The target was an HTH hxlR-type domain-containing protein from Actinomycetes.

Target sequence: MNQPTSTAAGDRESVRPRQEVPTTDCPARPIFGDLTSRWATLVITALQERPHRFSQLAARIGGVSEKMLAQTLRALTRDGFVSRTAAPTVPVQVTYELTGLGRDVAPRLRELVTWVNHHTSTIRAAQSAYDADTPVPPAVANSRR

Starting minibinder sequence: MKLTKEEKRKLVEEAKKKWKEEFKGYSRDEKLDATHASFFAEFDDLDEEIFDALDEYINYVLN

Modelled complex:
Amino acid sequence: MNQPTSTAAGDRESVRPRQEVPTTDCPARPIFGDLTSRWATLVITALQERPHRFSQLAARIGGVSEKMLAQTLRALTRDGFVSRTAAPTVPVQVTYELTGLGRDVAPRLRELVTWVNHHTSTIRAAQSAYDADTPVPPAVANSRR
Amino acid sequence: MKLTKEEKRKLVEEAKKKWKEEFKGYSRDEKLDATHASFFAEFDDLDEEIFDALDEYINYVLN
Repeated sequence: MNQPTSTAAGDRESVRPRQEVPTTDCPARPIFGDLTSRWATLVITALQERPHRFSQLAARIGGVSEKMLAQTLRALTRDGFVSRTAAPTVPVQVTYELTGLGRDVAPRLRELVTWVNHHTSTIRAAQSAYDADTPVPPAVANSRR
Repeated sequence: MKLTKEEKRKLVEEAKKKWKEEFKGYSRDEKLDATHASFFAEFDDLDEEIFDALDEYINYVLN
């Protein structure tokens, strides 16, 4: 009746590593949403190189509407990742640049983008396999809830 | 900071008047920058209704 026979580490590999599961009340979730929104990483990447005026961001990013760019800048500015400076010139010149917090988060976001780019062909292969086995588009395939 | 719908509308109308008078003769990029600058300078703490109203005016001014 000595030791339990099943304390071996073999049980461990089937279980995912410890996870940081966000709760529904996590205050960081909206901030993460702002940082990973459709245009946010491109804005932060552009501002990491130098400050930009609004029209310069619009031209640099391409394909973003003025409304979507303004909403993205507003969210990032409200969160404290971006600062806006208005010069009293004619015309008024507004320049956006990263704050210290924005500069701190930028390389972390760049690492995620780089990882996705590096694995794009693997991910696209998985998508193709899934689509081949899935009926014509799942009605509300909103992942979870 | 909370503005009523009437106050928001008044701010947008004052901005439109200012932009018509001050931005005449600007290039497209200058109009875009000046309109955006006035938008953030006047309405920095905005909700969706103000964004939509100003977006409609921005398209009017730029076209």

All structures and effects on binding were computed rather than measured.

The first mutant carried Leu32→Arg in binder helix 2, where the leucine lay against the target's Phe54, Ser55 and Glu66. This variant was predicted to bind worse and was dropped, leaving the starting design as the incumbent. It could not be placed reliably on the target; a long, charged side chain probably suited the hydrophobic Phe54 ring poorly.

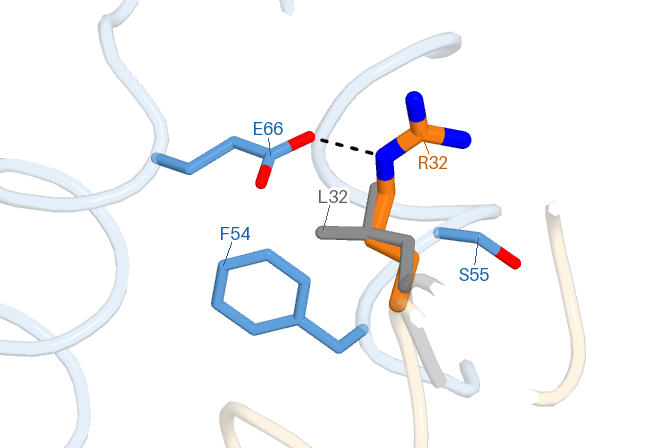
Leu32→Arg, with the old side chain in gray, the new one in orange, and target Phe54, Ser55 and Glu66 in blue. These views use one predicted model apiece and draw its polar contacts as dashes; a bond that most other predictions lack is treated as absent in the text.

His36→Phe in helix 2 was paired with Glu48→Tyr in helix 3. The histidine contacted target Phe54, Ala70 and Tyr96, hydrogen-bonding to the last, while the glutamate grazed target Lys67 and Gln71. Placed in the incumbent, the pair shifted predicted binding unfavorably. No dependable binding geometry emerged. Phenylalanine cannot make the histidine's hydrogen bond, a plausible cost, although the mutations were not separated.

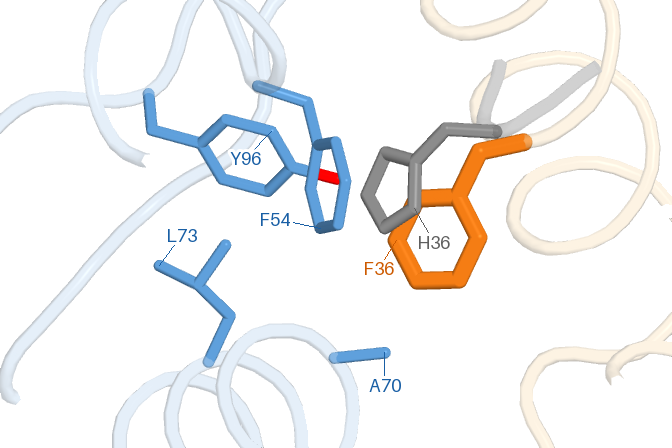
His36→Phe with target Phe54, Ala70, Leu73 and Tyr96.

Ala41→Asp in helix 2 and Asp44→Pro in the following loop replaced residues that only brushed target Arg84 and Arg74, respectively. With both, the binder appeared to bind more tightly in the model, and this mutant became the incumbent. Asp41 formed a salt bridge with target Arg84, whereas Pro44 made no persistent contact. The charge pairing, a stiffer loop or both may have helped.

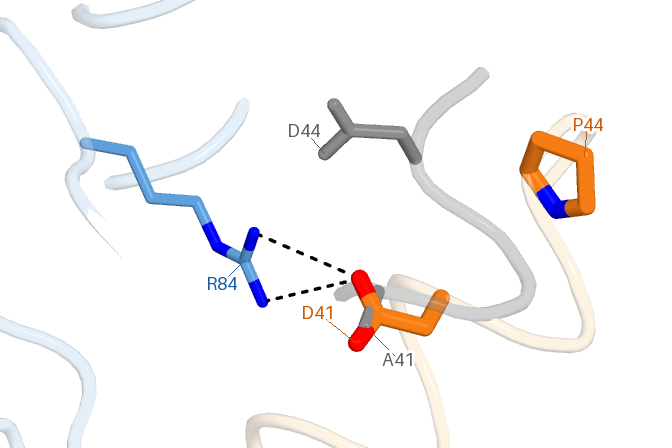
Ala41→Asp and Asp44→Pro with target Arg84.

Arg28→Thr and Ala34→Glu altered helix 2 residues in marginal contact with target Glu66 and Val92, respectively. The variant was discarded, its computed binding being weaker. Thr28 had no stable partner, and Glu34 rested on target Pro91. Elsewhere, binder His36, Leu46 and Phe51 lost their respective packing against target Tyr96, Arg74 and Lys67, suggesting a disturbance across the interface.

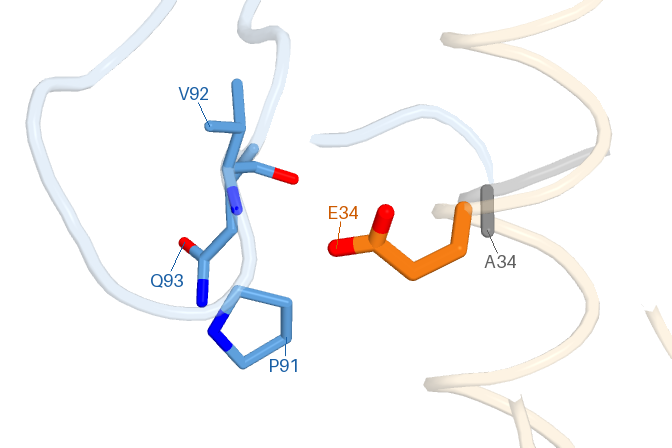
Ala34→Glu with target Pro91, Val92 and Gln93.

Asp45→Ser changed a loop residue that skimmed target Arg74, and Leu62→Phe a helix 3 residue with no lasting target contact. Together they left predicted binding about where it was, and neither was kept. Ser45 still skimmed the arginine and Phe62 remained unengaged. The backbone of binder Phe43 gained a hydrogen bond to target Arg74, without evident net benefit.

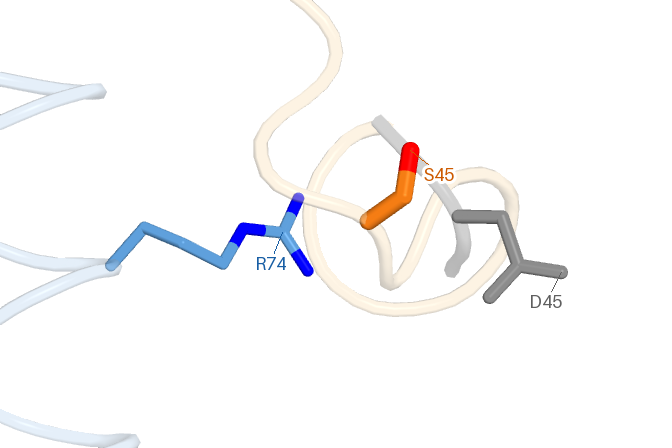
Asp45→Ser with target Arg74.

Ala37→Trp in helix 2 was combined with Asp55→Gln in helix 3. The alanine sat against target Val94, and the aspartate against target Lys67, near the like-charged Glu66. With these mutations, the binder was expected to bind less tightly, and the incumbent stood. The mutant's position on the target was uncertain. Tryptophan may have been too bulky for the alanine's space, though removing a negative charge beside the lysine could also have mattered.

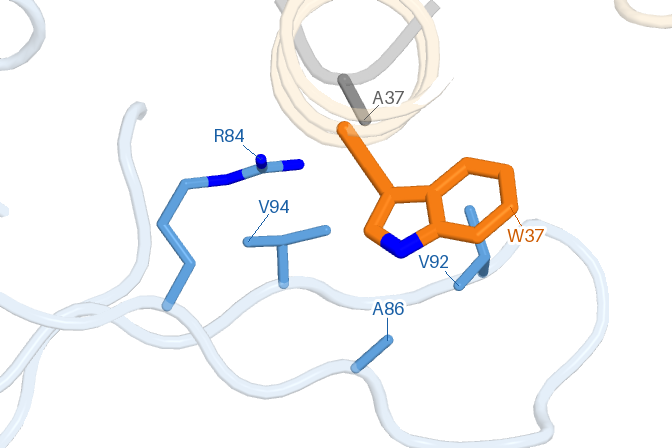
Ala37→Trp with target Arg84, Ala86, Val92 and Val94.

Leu32→Glu and Asp33→Pro replaced neighbors in helix 2. The leucine contacted target Phe54, Ser55 and Glu66; the aspartate lay against target Arg53 and Ser55, hydrogen-bonding to the Ser55 side chain and the backbone of Phe54 and Ser55. The variant was predicted to bind far worse and was dropped. No reliable complex was obtained. Proline probably removed those hydrogen bonds and strained the helix, while glutamate would have brought a like charge toward target Glu66.

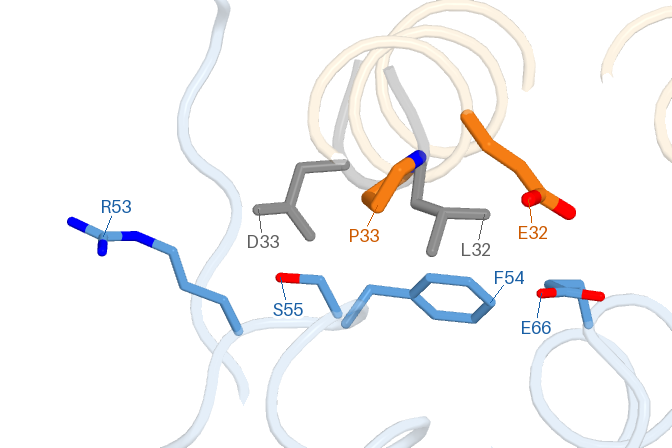
Leu32→Glu and Asp33→Pro, laid onto the incumbent's pose, with target Arg53, Phe54, Ser55 and Glu66.

Glu30→Gly in helix 2 and Leu46→Glu in the loop affected residues resting on target Pro91 and Arg74, respectively. Introduced into the incumbent, they left computed binding essentially unchanged and were not retained. Gly30 lost its contact, Glu46 still lay along target Arg74, and the binder's Phe43 backbone gained a hydrogen bond to that arginine. Small losses and gains may have cancelled.

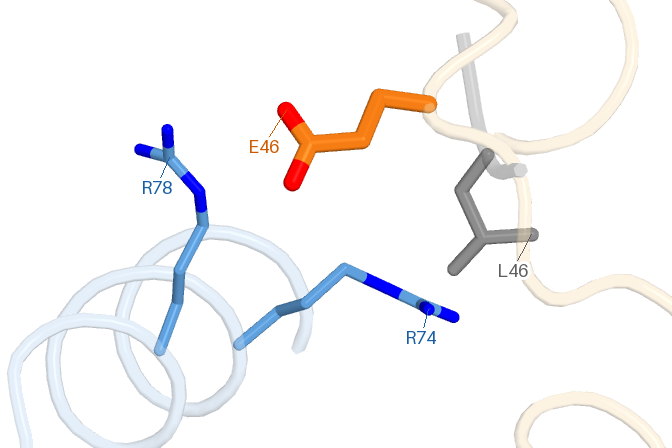
Leu46→Glu with target Arg74 and Arg78.

Glu48→Asp shortened a helix 3 side chain that, in the incumbent, formed a salt bridge with target Lys67. With it, the modelled binder held the target about as tightly, and the incumbent stayed. Asp48 lost the bridge and only grazed target Gln71, implying that this ion pair contributed little.

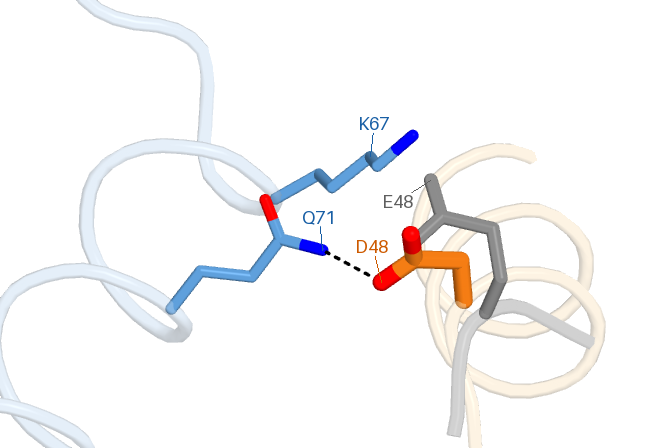
Glu48→Asp with target Lys67 and Gln71.

Glu48→Asn removed the same bridging charge, alongside Phe51→Tyr in helix 3, where the ring lay across target Lys67, Ala70, Gln71 and Arg74. The variant brought no clear predicted gain or loss and was set aside. Asn48 hydrogen-bonded to target Gln71, and Tyr51 kept the ring's contacts except that with the arginine. The new bond may have offset what was lost.

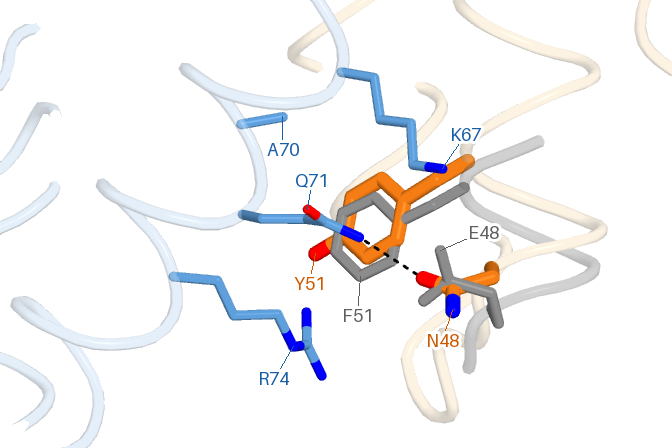
Glu48→Asn and Phe51→Tyr with target Lys67, Ala70, Gln71 and Arg74.

Phe51→Tyr was then paired with Phe40→Trp in helix 2, where the phenylalanine touched target Arg74 and Arg84. Placed in the incumbent, these mutations shifted predicted binding favorably, and both were carried forward. Trp40 kept both arginine contacts, reached target Leu73, Thr77 and Tyr96, and hydrogen-bonded through its backbone to target Arg74. Tyr51 contacted only target Lys67 and Gln71. The larger indole plausibly filled its site better, although it was not tested alone.

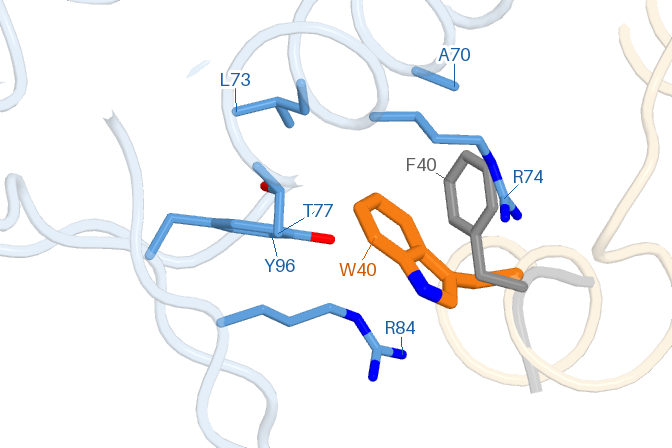
Phe40→Trp with target Ala70, Leu73, Arg74, Thr77, Arg84 and Tyr96.

Phe39→Tyr added a hydroxyl to a helix 2 ring that scarcely reached target Arg74. With it, the binder appeared in the model to bind about as tightly, and the mutation was not kept. Tyr39 made no sustained target contact, so the hydroxyl presumably found no useful partner.

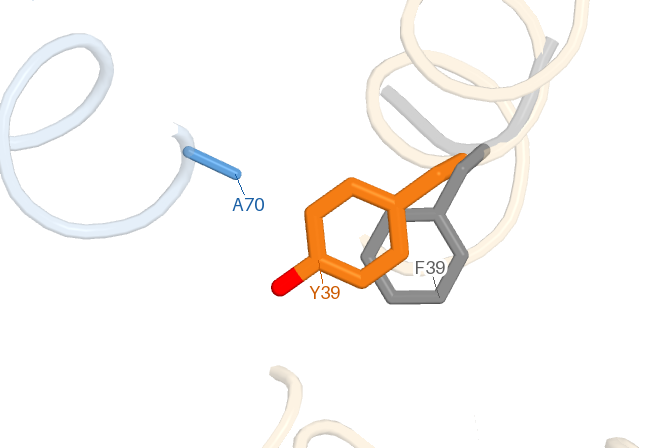
Phe39→Tyr with target Ala70.

Tyr26→Arg replaced a loop residue lying on target Pro91, while Tyr51→Phe reverted the ring contacting target Lys67 and Gln71. The variant was computed to bind worse and was rejected. Arg26 kept the proline contact and hydrogen-bonded to the backbone of target Val90, Phe51 regained target Ala70, and binder Ala34 met target Pro91. However, binder Asp33 lost a salt bridge to target Arg53. The contacts did not clearly explain the decline.

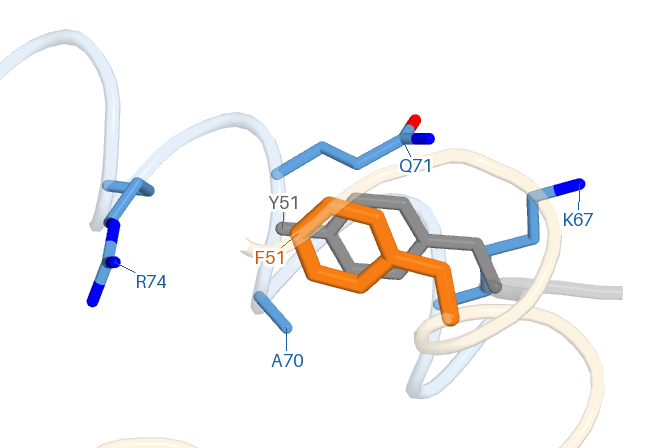
Tyr51→Phe with target Lys67, Ala70, Gln71 and Arg74.

Asp45→Ser was tested alone, at a point when the loop aspartate had no regular target contact. In this incumbent it moved predicted binding favorably and was retained. Ser45 only brushed target Arg74, too little to explain the gain. An effect on loop conformation was possible, and the earlier neutral result may have reflected the different background or the accompanying Leu62→Phe.

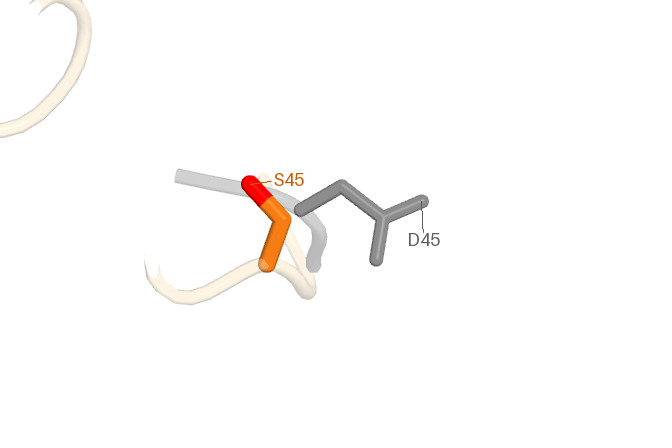
Asp45→Ser, with no target residue near enough to be drawn.

Phe39→Glu replaced the helix 2 ring at the fringe of target Arg74. With it, the binder was predicted to bind less tightly, so phenylalanine stayed. Glu39 made only glancing contact with target Ala70 and Arg74 and formed no salt bridge. Since tyrosine had been tolerated, an aromatic ring here may have supported the binder's own structure.

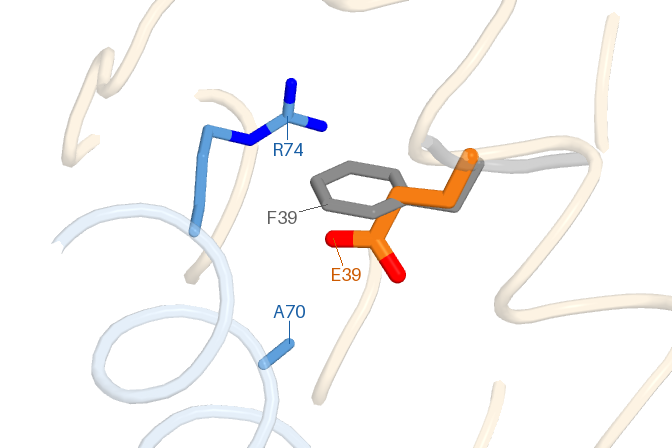
Phe39→Glu with target Ala70 and Arg74.

Lys16→Ile in helix 1 was combined with Tyr51→Phe. The lysine had no consistent target contact; the tyrosine now lay against target Lys67, Ala70 and Gln71 and hydrogen-bonded to Arg74. The variant was predicted to bind better and was kept. Ile16 remained unengaged, while Phe51 packed against all of the tyrosine's partners. Target Arg74 gained a hydrogen bond to the binder's backbone at Ser45 and lost one at Trp40. Binder Asp55 was no longer close to the like-charged target Glu66, and binder Asp33 lost its bridge to target Arg53. Better packing or reduced repulsion may have helped, but neither mutation could be credited alone, particularly as the same reversion had accompanied a decline with Tyr26→Arg.

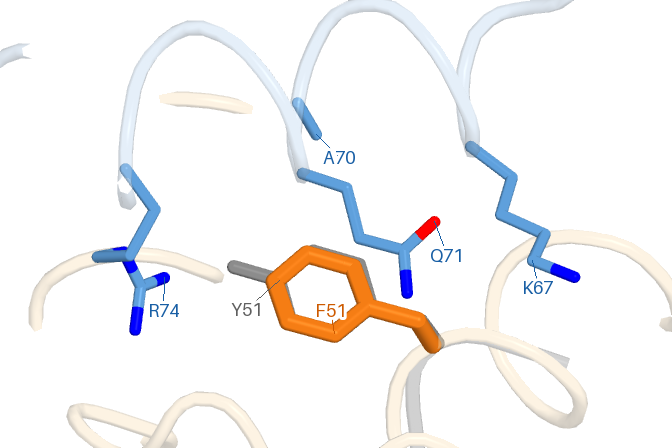
Tyr51→Phe with target Lys67, Ala70, Gln71 and Arg74.

This mutant was the best overall, with a confidently modelled interface and far better predicted binding than the starting design. It carried Lys16→Ile, Phe40→Trp, Ala41→Asp, Asp44→Pro and Asp45→Ser.

Final sequence: MKLTKEEKRKLVEEAIKKWKEEFKGYSRDEKLDATHASFWDEFPSLDEEIFDALDEYINYVLN

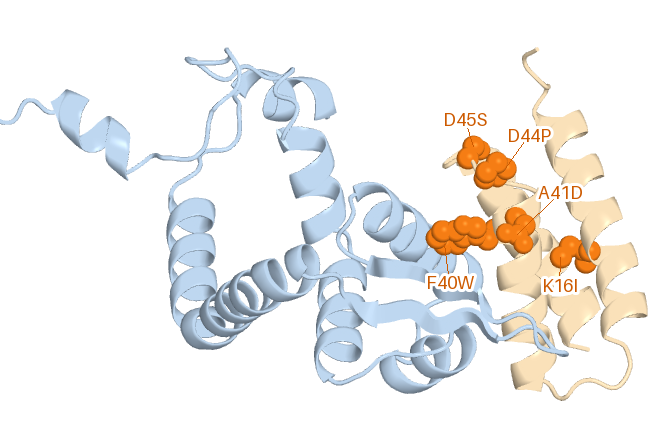
The final complex, with the target in pale blue, the binder in pale orange and side chains differing from the start as orange spheres.

Overall, the predictions favored an interface carried mainly by binder helix 2: a hydrophobic Leu32 against target Phe54, a hydrogen-bonding Asp33 at target Ser55 and the adjoining backbone, and His36 bonded to target Tyr96. They also favored a large aromatic at position 40 and an acid at 41 facing target Arg84, although the evidence for positions 33, 36, 40 and 41 came from paired mutations. The preferred loop held Pro44 and Ser45 and offered the backbone of residues 43 to 45 to target Arg74. In helix 3, an aromatic ring at 51 covered the target helix from Lys67 to Arg74, while position 48 tolerated shorter polar residues. The predictions disfavored charge at binder position 32 and glutamate at 39 and, on paired evidence only, proline at 33, phenylalanine at 36, tryptophan at 37, arginine at 26, and threonine at 28 with glutamate at 34.